# Side-chain swaps in a minibinder against a VWFC domain-containing protein

The target is a VWFC domain-containing protein from Curculionidae.

Target sequence: MYTTVLMLLNIMPLILTSENCDKYGILLYEDIGCKPVMNATESCPSRYDCNFSRPKSGCTFKGKNYNPGEDIESELTYSACSIGCRCEDFNFIRCAVLDCPEHLGGYPEPDCLPKYELGKCCATEQICNATAEAKTCQVDGETYSIGAKFYPKNTCFSCICHANFTGEYDEETCMRQNCVAEIYSNEQINQKCAPAYFNFHSDEVLCCPNEFLCPEPTDDIKVVNFQADANATFQCQYGAGELKVGEGFHRRINKYGKDRNLLCECIMPPLVTCREV

Starting binder sequence: MYLDPEKVRRERADDGTLYFYPKDDSIKLEDIVPELFDIVDDDDDDPEVIVYPSPDNPAPYVIRFR

Computed backbone of the complex, before any changes:
């Protein structure tokens, strides 16, 4: 009895039971192919090992190397509406971008609903004759039809409702959001600029960054978190500089029609992360 | 290289818009994009590309280059 229960729990990977680790921005690290470093006493990584080395030739994407002219697998980019991605050289990747029919009007047909598949950006079908007996998913107090996309609160998951949904965000139902930041923000990542997260893209977790903040001469680096572990041995990189865990700065920027106040802090090395406050 | 004309019909509108009409589900969107890179002129505006992925689907995809 007990052994069977323990074995079933051991099959449930981190994707199902992420203990709010995304509040440290770990999705970005994992999305760019960094490796987590775990302390034995913690459920979240203490830091990530990232290779920020720029390749002499070709490209690196999600921890894989590509030769100049080589195509990147569509399975790695299609969830983010990027297709036909190709390494041009010098770590530059060129993609086409999809605008989905259901976002352009005229699809689905009236009285039909779009049906999505996991890992695909656009609806793959429409459902026009759902019955009152059709199964639904209940998530965060909302009801979703079969094939509908949903985004569970306090996670970085993108999920599709299916008939066998148990309320668990498993690999059949969900995947973590795909930032594709190495395509659209490659230079900033290579320069170790700080990913910045705005309120309208995340509740209380840090998923895909909205901007990258590179060093400015007016940055006032100081202790911004006095509760941080003063004995931490690893530091964050920030451009050419380094910050100790708990050090950071404030920055005000104007983006998307609004002045935004950002708190930037070294929380989980190797990068400084910024959050709208 | 270009996809087989017997599998994909192509048209170019007077405004430069490219239209692609795969004749069945054997042609995927990712199969079309490499052909488009051979057409795109970096010195001019990239054309808007419209793909009707099957004869039974009336709604198009729009593909843009960045």
């Amino acid at each position: 009895m007990y052994t069977t229960v323990l074995m079933l729990l051991n099959i449930m990977p981190l994707i199902l039971t992420s203990e709010n680790c995304d509040k440290y921005g770990i999705l970005l690290y994992e999305d760019i192919g960094c490796k987590p470093v775990m302390n034995a006493t913690e459920s979240c990584p203490s830091r990530y090992d990232c290779n920020f080395s720029r390749p002499k030739s070709g490209c690196t994407f999600k921890g894989k190397n590509y030769n100049p002219g080589e195509d990147i697998e569509s399975e790695l980019t299609y969830s983010a509406c990027s297709i036909g991605c190709r390494c041009e050289d010098f770590n530059f990747i060129r993609c086409a971008v999809l605008d989905c029919p259901e976002h352009l009007g005229g699809y689905p047909e009236p009285d039909c609903l779009p049906k999505y598949e996991l890992g695909k950006c656009c609806a793959t079908e429409q459902i026009c004759n759902a019955t009152a007996e059709a199964k639904t998913c209940q998530v965060d107090g909302e009801t979703y039809s079969i094939g509908a996309k949903f985004y569970p609160k306090n996670t970085c998951f993108s999920c599709i409702c299916h008939a066998n949904f148990t309320g668990e965000y498993d690999e059949e139902t969900c995947m973590r959001q795909n930032c594709v930041a190495e395509i659209y923000s490659n230079e900033q990542i290579n320069q170790k600029c700080a990913p910045a997260y705005f309120n309208f893209h995340s509740d209380e977790v840090l998923c895909c960054p909205n901007e990258f903040l590179c060093p400015e001469p007016t940055d006032d680096i100081k202790v911004v978190n006095f509760q941080a572990d003063a004995n931490a041995t690893f530091q964050c990189q920030y451009g050419a500089g380094e910050l100790k865990v708990g050090e950071g700065f404030h920055r005000r920027i104007n983006k998307y029609g609004k002045d935004r106040n950002l708190l930037c802090e070294c929380i989980m090395p190797p990068l400084v992360t910024c959050r709208e406050v | 290289m270009y996809l087989d004309p017997e599998k994909v019909r192509r048209e170019r509108a007077d405004d430069g818009t490219l239209y692609f009409y795969p004749k069945d589900d054997s042609i995927k969107l990712e199969d079309i994009v490499p052909e488009l890179f051979d057409i795109v002129d970096d010195d001019d505006d990239d054309p808007e590309v419209i793909v009707y992925p099957s004869p039974d689907n009336p709604a198009p995809y729009v593909i843009r280059f960045r």

All structures and binding outcomes here are predictions, with no experimental measurements behind them.

## Variant 1

Binder strand 4 takes two swaps, Val62 to Arg and Ile63 to Leu. Val62 pairs its backbone with target Asp99 and touches target Leu104, while Ile63 only grazes the surface. The variant is predicted to bind far better and becomes the parent sequence. Arg62 adds a salt bridge to target Asp99, and Leu63 settles against target Ile83 and Leu98. Charge pairing and hydrophobic fit may both contribute.

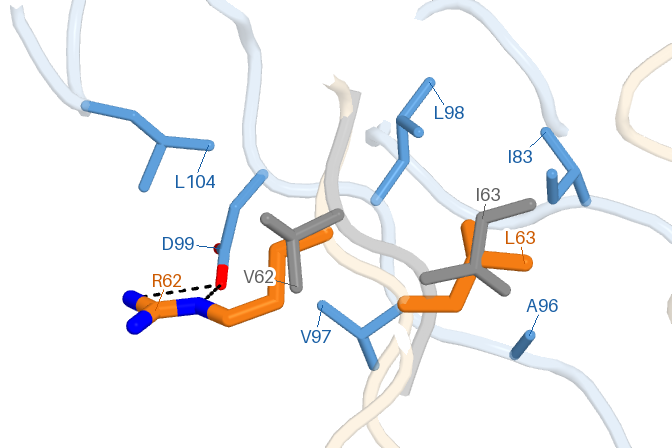
Val62 to Arg and Ile63 to Leu (old gray, new orange), with target Ile83, Leu98, Asp99 and Leu104 in blue. Each close-up shows one of several predicted models, with close polar atoms joined by dashes; the text follows the consensus of the predictions, so the two can differ.

## Variant 2

The binder swaps are Val33 to Pro, Ala59 to Pro and Leu63 to Val. Helical Val33 touches target Ile83, Gly84 and Ala96; loop residue Ala59, target Pro101 and Tyr107; and Leu63, target Ile83 and Leu98. The computed result is a large regression from the parent sequence. No reliable bound arrangement emerges, so contacts offer no explanation, although proline may distort the helix.

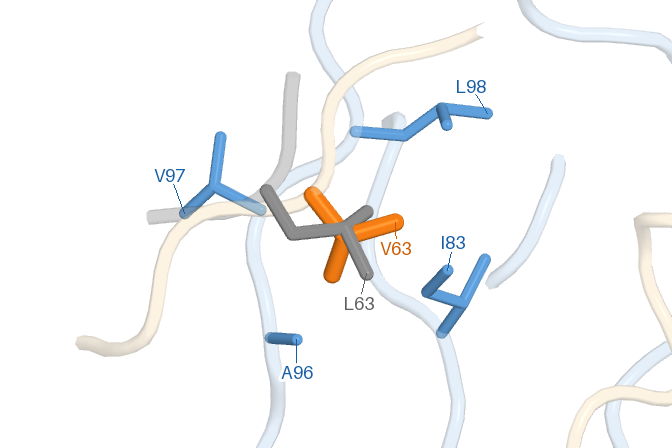
Leu63 to Val beside target Ile83 and Leu98.

## Variant 3

Asp41 to Val alters a binder helix residue salt-bridged to target Arg94, and Tyr61 to Trp enlarges a strand 4 ring lying against target Leu98, Pro101 and Cys122. In the model, the pair renders the binder much less sticky. Val41 makes no lasting contact, and Trp61 loses target Cys122. Either loss could matter.

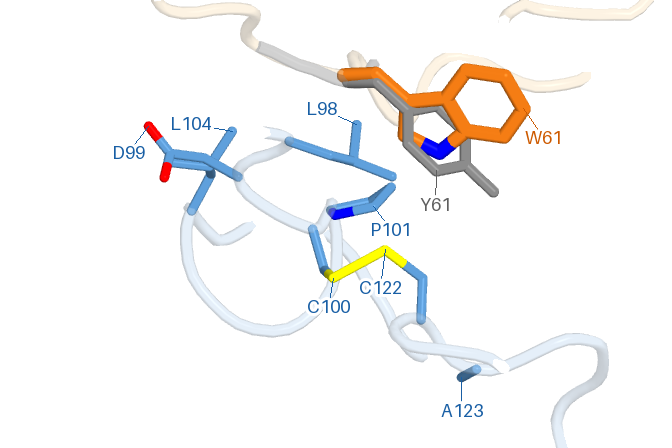
Tyr61 to Trp near target Leu98, Pro101 and Cys122.

## Variant 4

Leu63 to Ala trims the binder side chain touching target Ile83 and Leu98, while Arg64 to Glu reverses a neighboring charge paired with target Asp99. This variant is predicted to bind far worse. Ala63 scarcely reaches the target, and Glu64 sits near the like charge of target Asp99, suggesting lost packing compounded by repulsion.

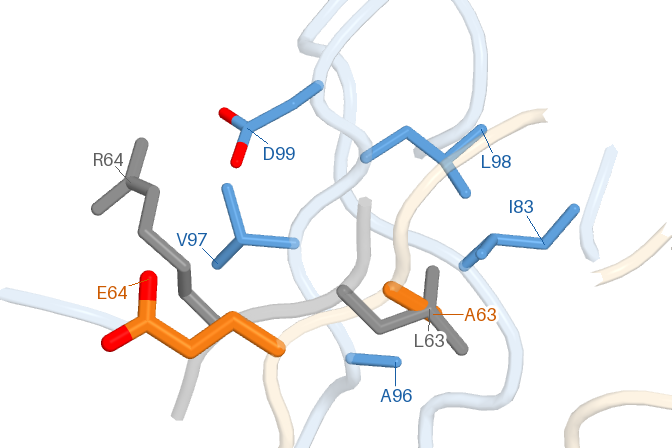
Leu63 to Ala and Arg64 to Glu, with target Ile83, Leu98 and Asp99.

## Variant 5

The binder receives Ala59 to Thr and Arg62 to Trp. Ala59 meets target Pro101 and Tyr107, and Arg62 bridges to target Asp99. Modelled binding falls far below that of the parent sequence. Thr59 retains only target Tyr107. Trp62 keeps the backbone bond and target Leu104 but cannot form the salt bridge, a plausible part of the cost.

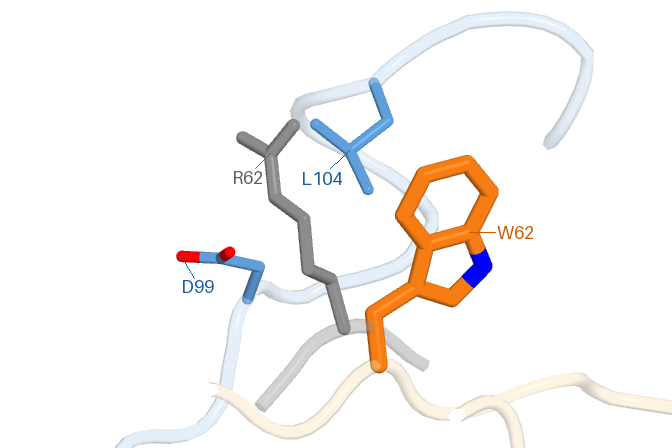
Arg62 to Trp beside target Asp99 and Leu104.

## Variant 6

This variant combines Phe37 to Pro and Asp41 to Asn in the binder helix with Phe65 to Tyr in strand 4. Phe37 covers target Arg86, Arg94 and Cys95, Asp41 pairs with target Arg94, and Phe65 touches target Ala96. The swaps are expected to make the binder far less sticky. Pro37 contacts target Gly84 and Arg86, Asn41 loses the salt bridge, and Tyr65 adds target Arg94 and Cys95. Weaker helix anchoring probably outweighs those additions.

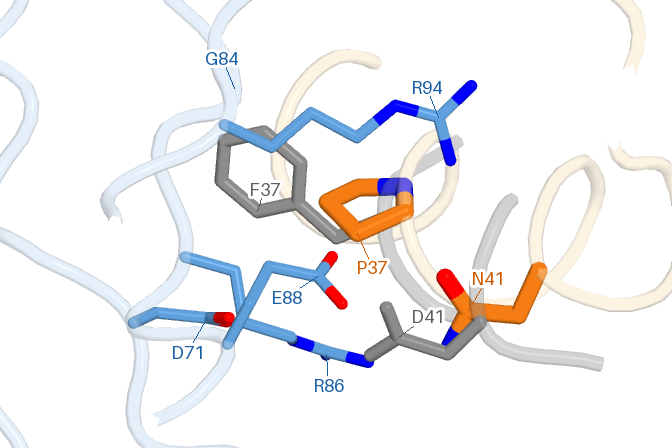
Phe37 to Pro and Asp41 to Asn near target Arg86 and Arg94, with the old binder overlaid on the new pose.

## Variant 7

The binder swaps are Leu29 to Met, Tyr61 to Trp and Arg66 to Glu. Helical Leu29 touches target Leu98; Tyr61, target Leu98, Pro101 and Cys122; and terminal Arg66, target Val97 and Tyr184. The variant is predicted to bind worse. Met29 disengages, Trp61 shifts to target Tyr78, Ile83 and Leu98, and Glu66 merely brushes target Arg94. Disturbed packing at any of the three sites may be responsible.

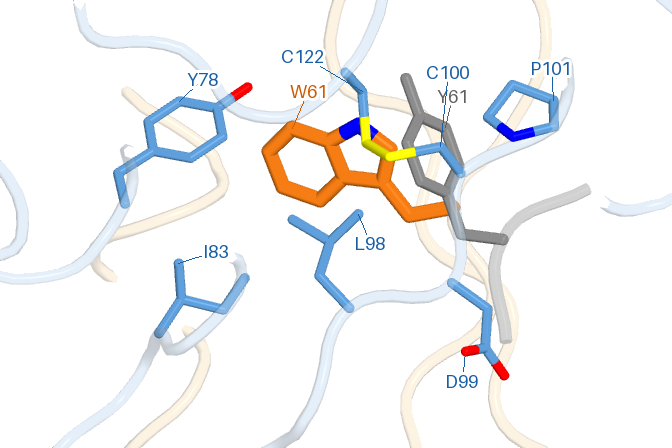
Tyr61 to Trp among target Tyr78, Ile83, Leu98 and Pro101.

## Variant 8

Glu30 to Lys, Leu63 to Ile and Arg64 to Met enter the binder together. Helical Glu30 only skims the surface, Leu63 rests on target Ile83 and Leu98, and Arg64 pairs with target Asp99. The prediction is a regression from the parent sequence. Lys30 stays peripheral, Ile63 makes only glancing contact, and Met64 preserves packing without the salt bridge. Both leucine's shape and arginine's charge may be missed.

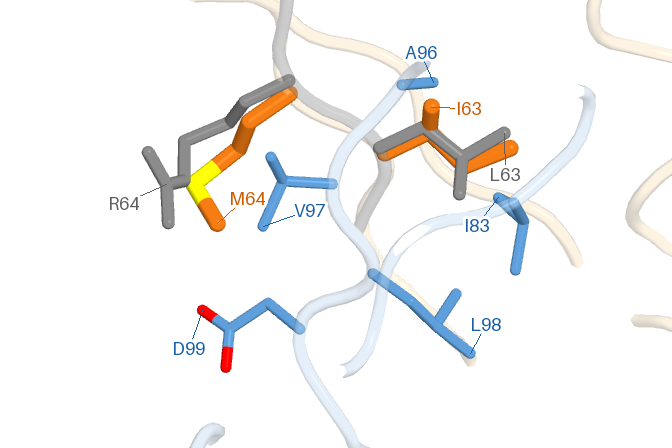
Leu63 to Ile and Arg64 to Met, with target Ile83, Leu98 and Asp99.

## Variant 9

The binder takes Leu29 to Ile, Asn57 to Asp and Arg62 to Glu. Leu29 touches target Leu98, loop residue Asn57 has no stable partner, and Arg62 engages target Asp99 and Leu104. These swaps render the modelled binder far less sticky. Ile29 moves to target Ile83, and Asp57 remains unengaged. Glu62 keeps its backbone bond but brings negative charge beside target Asp99, which probably repels it.

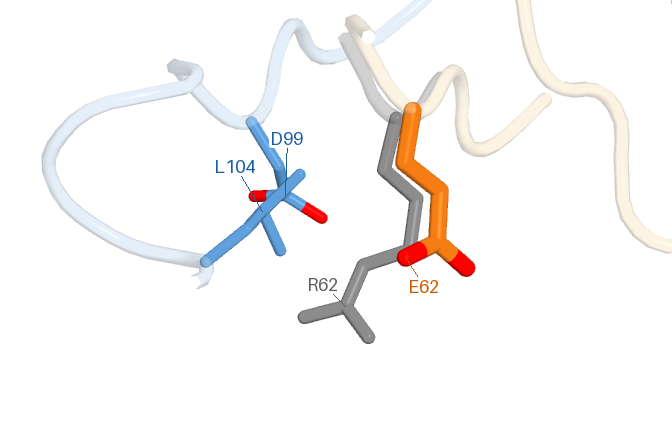
Arg62 to Glu beside target Asp99 and Leu104.

## Variant 10

Pro34 to Ile changes a binder helix residue grazing target Arg86, and Arg64 to Met replaces a charged partner of target Asp99. The variant is computed to bind worse. Ile34 lies against target Gly84 and Arg86, but Met64 holds only target Val97, and binder Leu63 leaves target Leu98. The strand's losses seem to exceed any gain at the helix.

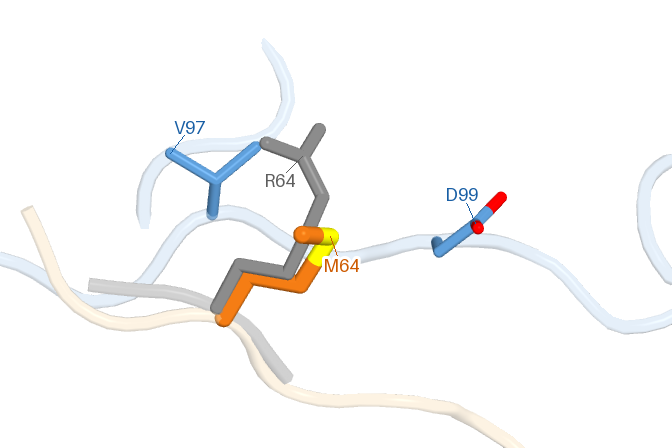
Arg64 to Met next to target Val97 and Asp99.

## Variant 11

The binder swaps are Val49 to Ile in strand 3 and Arg62 to Val. Val49 has no lasting target contact, whereas Arg62 engages target Asp99 and Leu104. Predicted binding shows a large regression from the parent sequence. Ile49 remains uninvolved, Val62 lacks the salt bridge, and binder Arg64 loses its packing against target Val97 and Asp99. Position 62 is the likelier cause.

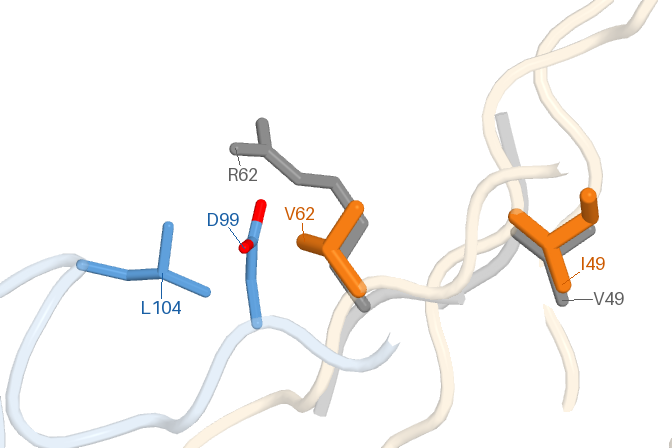
Arg62 to Val and Val49 to Ile, with target Asp99 and Leu104.

## Variant 12

The binder receives Pro22 to Phe in strand 2, Asp43 to Leu in a loop, and Arg66 to Asn. Of the old residues, only Arg66 steadily contacts the target, at Val97 and Tyr184. The swaps are predicted to make the binder stickier, and this variant becomes the parent sequence. Asn66 hydrogen-bonds with target Ile93, Arg94 and Cys95 while still touching target Tyr184. Phe22 and Leu43 stay unengaged, so this polar network is the likeliest explanation, though it is not tested alone.

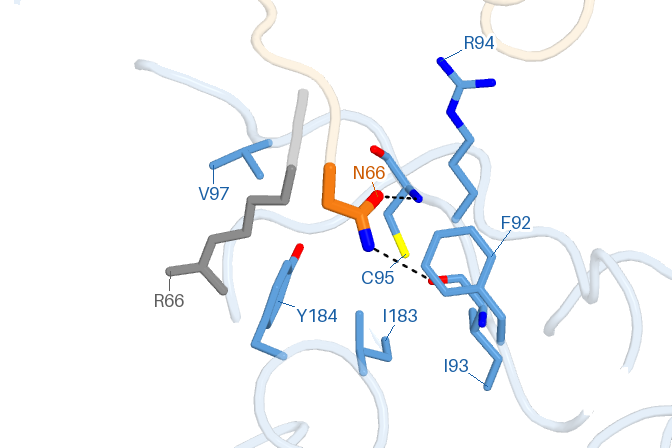
Arg66 to Asn among target Ile93, Arg94, Cys95 and Tyr184.

## Variant 13

Arg62 to Ile and Arg64 to Gln replace both binder residues salt-bridged to target Asp99. The variant is predicted to bind worse than the new parent sequence. Backbone pairing survives, Ile62 touches target Leu104, and Gln64 hydrogen-bonds to target Asp99. That neutral bond apparently falls short of two charge pairs.

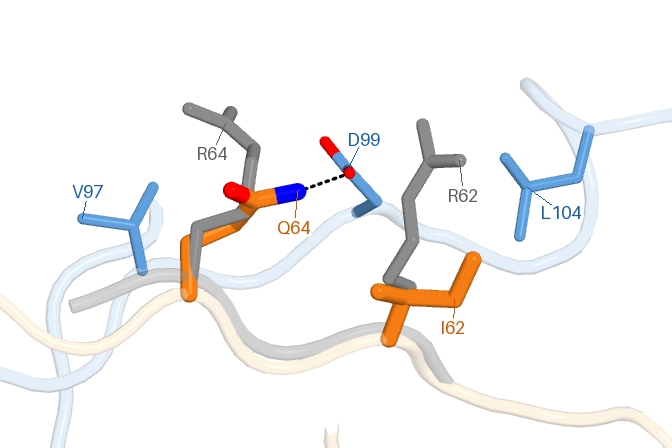
Arg62 to Ile and Arg64 to Gln, with target Val97, Asp99 and Leu104.

## Variant 14

The binder swaps are Ala59 to Met, Arg62 to Phe and Arg64 to Trp. Ala59 touches target Pro101 and Tyr107, and both arginines pair with target Asp99. Computed binding is about level with the parent sequence, which is retained. Met59 additionally reaches target Ala123, Thr124 and Glu125, while Phe62 rests on target Leu104 and Trp64 on target Val97. Broader packing may offset the lost salt bridges.

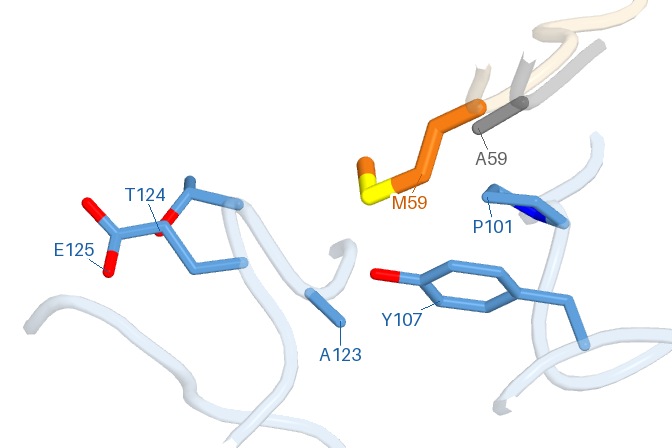
Ala59 to Met among target Pro101, Tyr107, Ala123, Thr124 and Glu125.

## What the predictions favor

The best design is variant 12, which carries Pro22 to Phe, Asp43 to Leu, Val62 to Arg, Ile63 to Leu and Arg66 to Asn. Its interface is confidently modelled, and it is predicted to bind far better than the start.

Final binder sequence: MYLDPEKVRRERADDGTLYFYFKDDSIKLEDIVPELFDIVDDLDDDPEVIVYPSPDNPAPYRLRFN

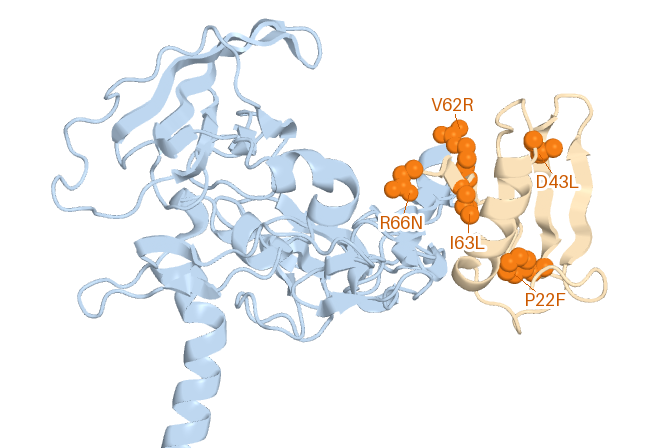
The final complex, with the target pale blue, the binder pale orange and changed side chains as orange spheres.

The predictions favor a binder strand paired with the backbone of target Val97 and Asp99. Arginines at binder positions 62 and 64 complement that aspartate, leucine at 63 and tyrosine at 61 cover target Leu98, and asparagine at 66 supplies terminal hydrogen bonds. The favored binder helix retains Val33 and Phe37 for packing and Asp41 opposite target Arg94.

Because every variant combines swaps, individual preferences remain inferences. The predictions disfavor acidic residues at binder positions 62 and 64, small or beta-branched residues at 63, tryptophan at 61, and new helix prolines. Giving up either arginine accompanies weaker predicted binding, except when aromatics at both positions come with methionine at 59.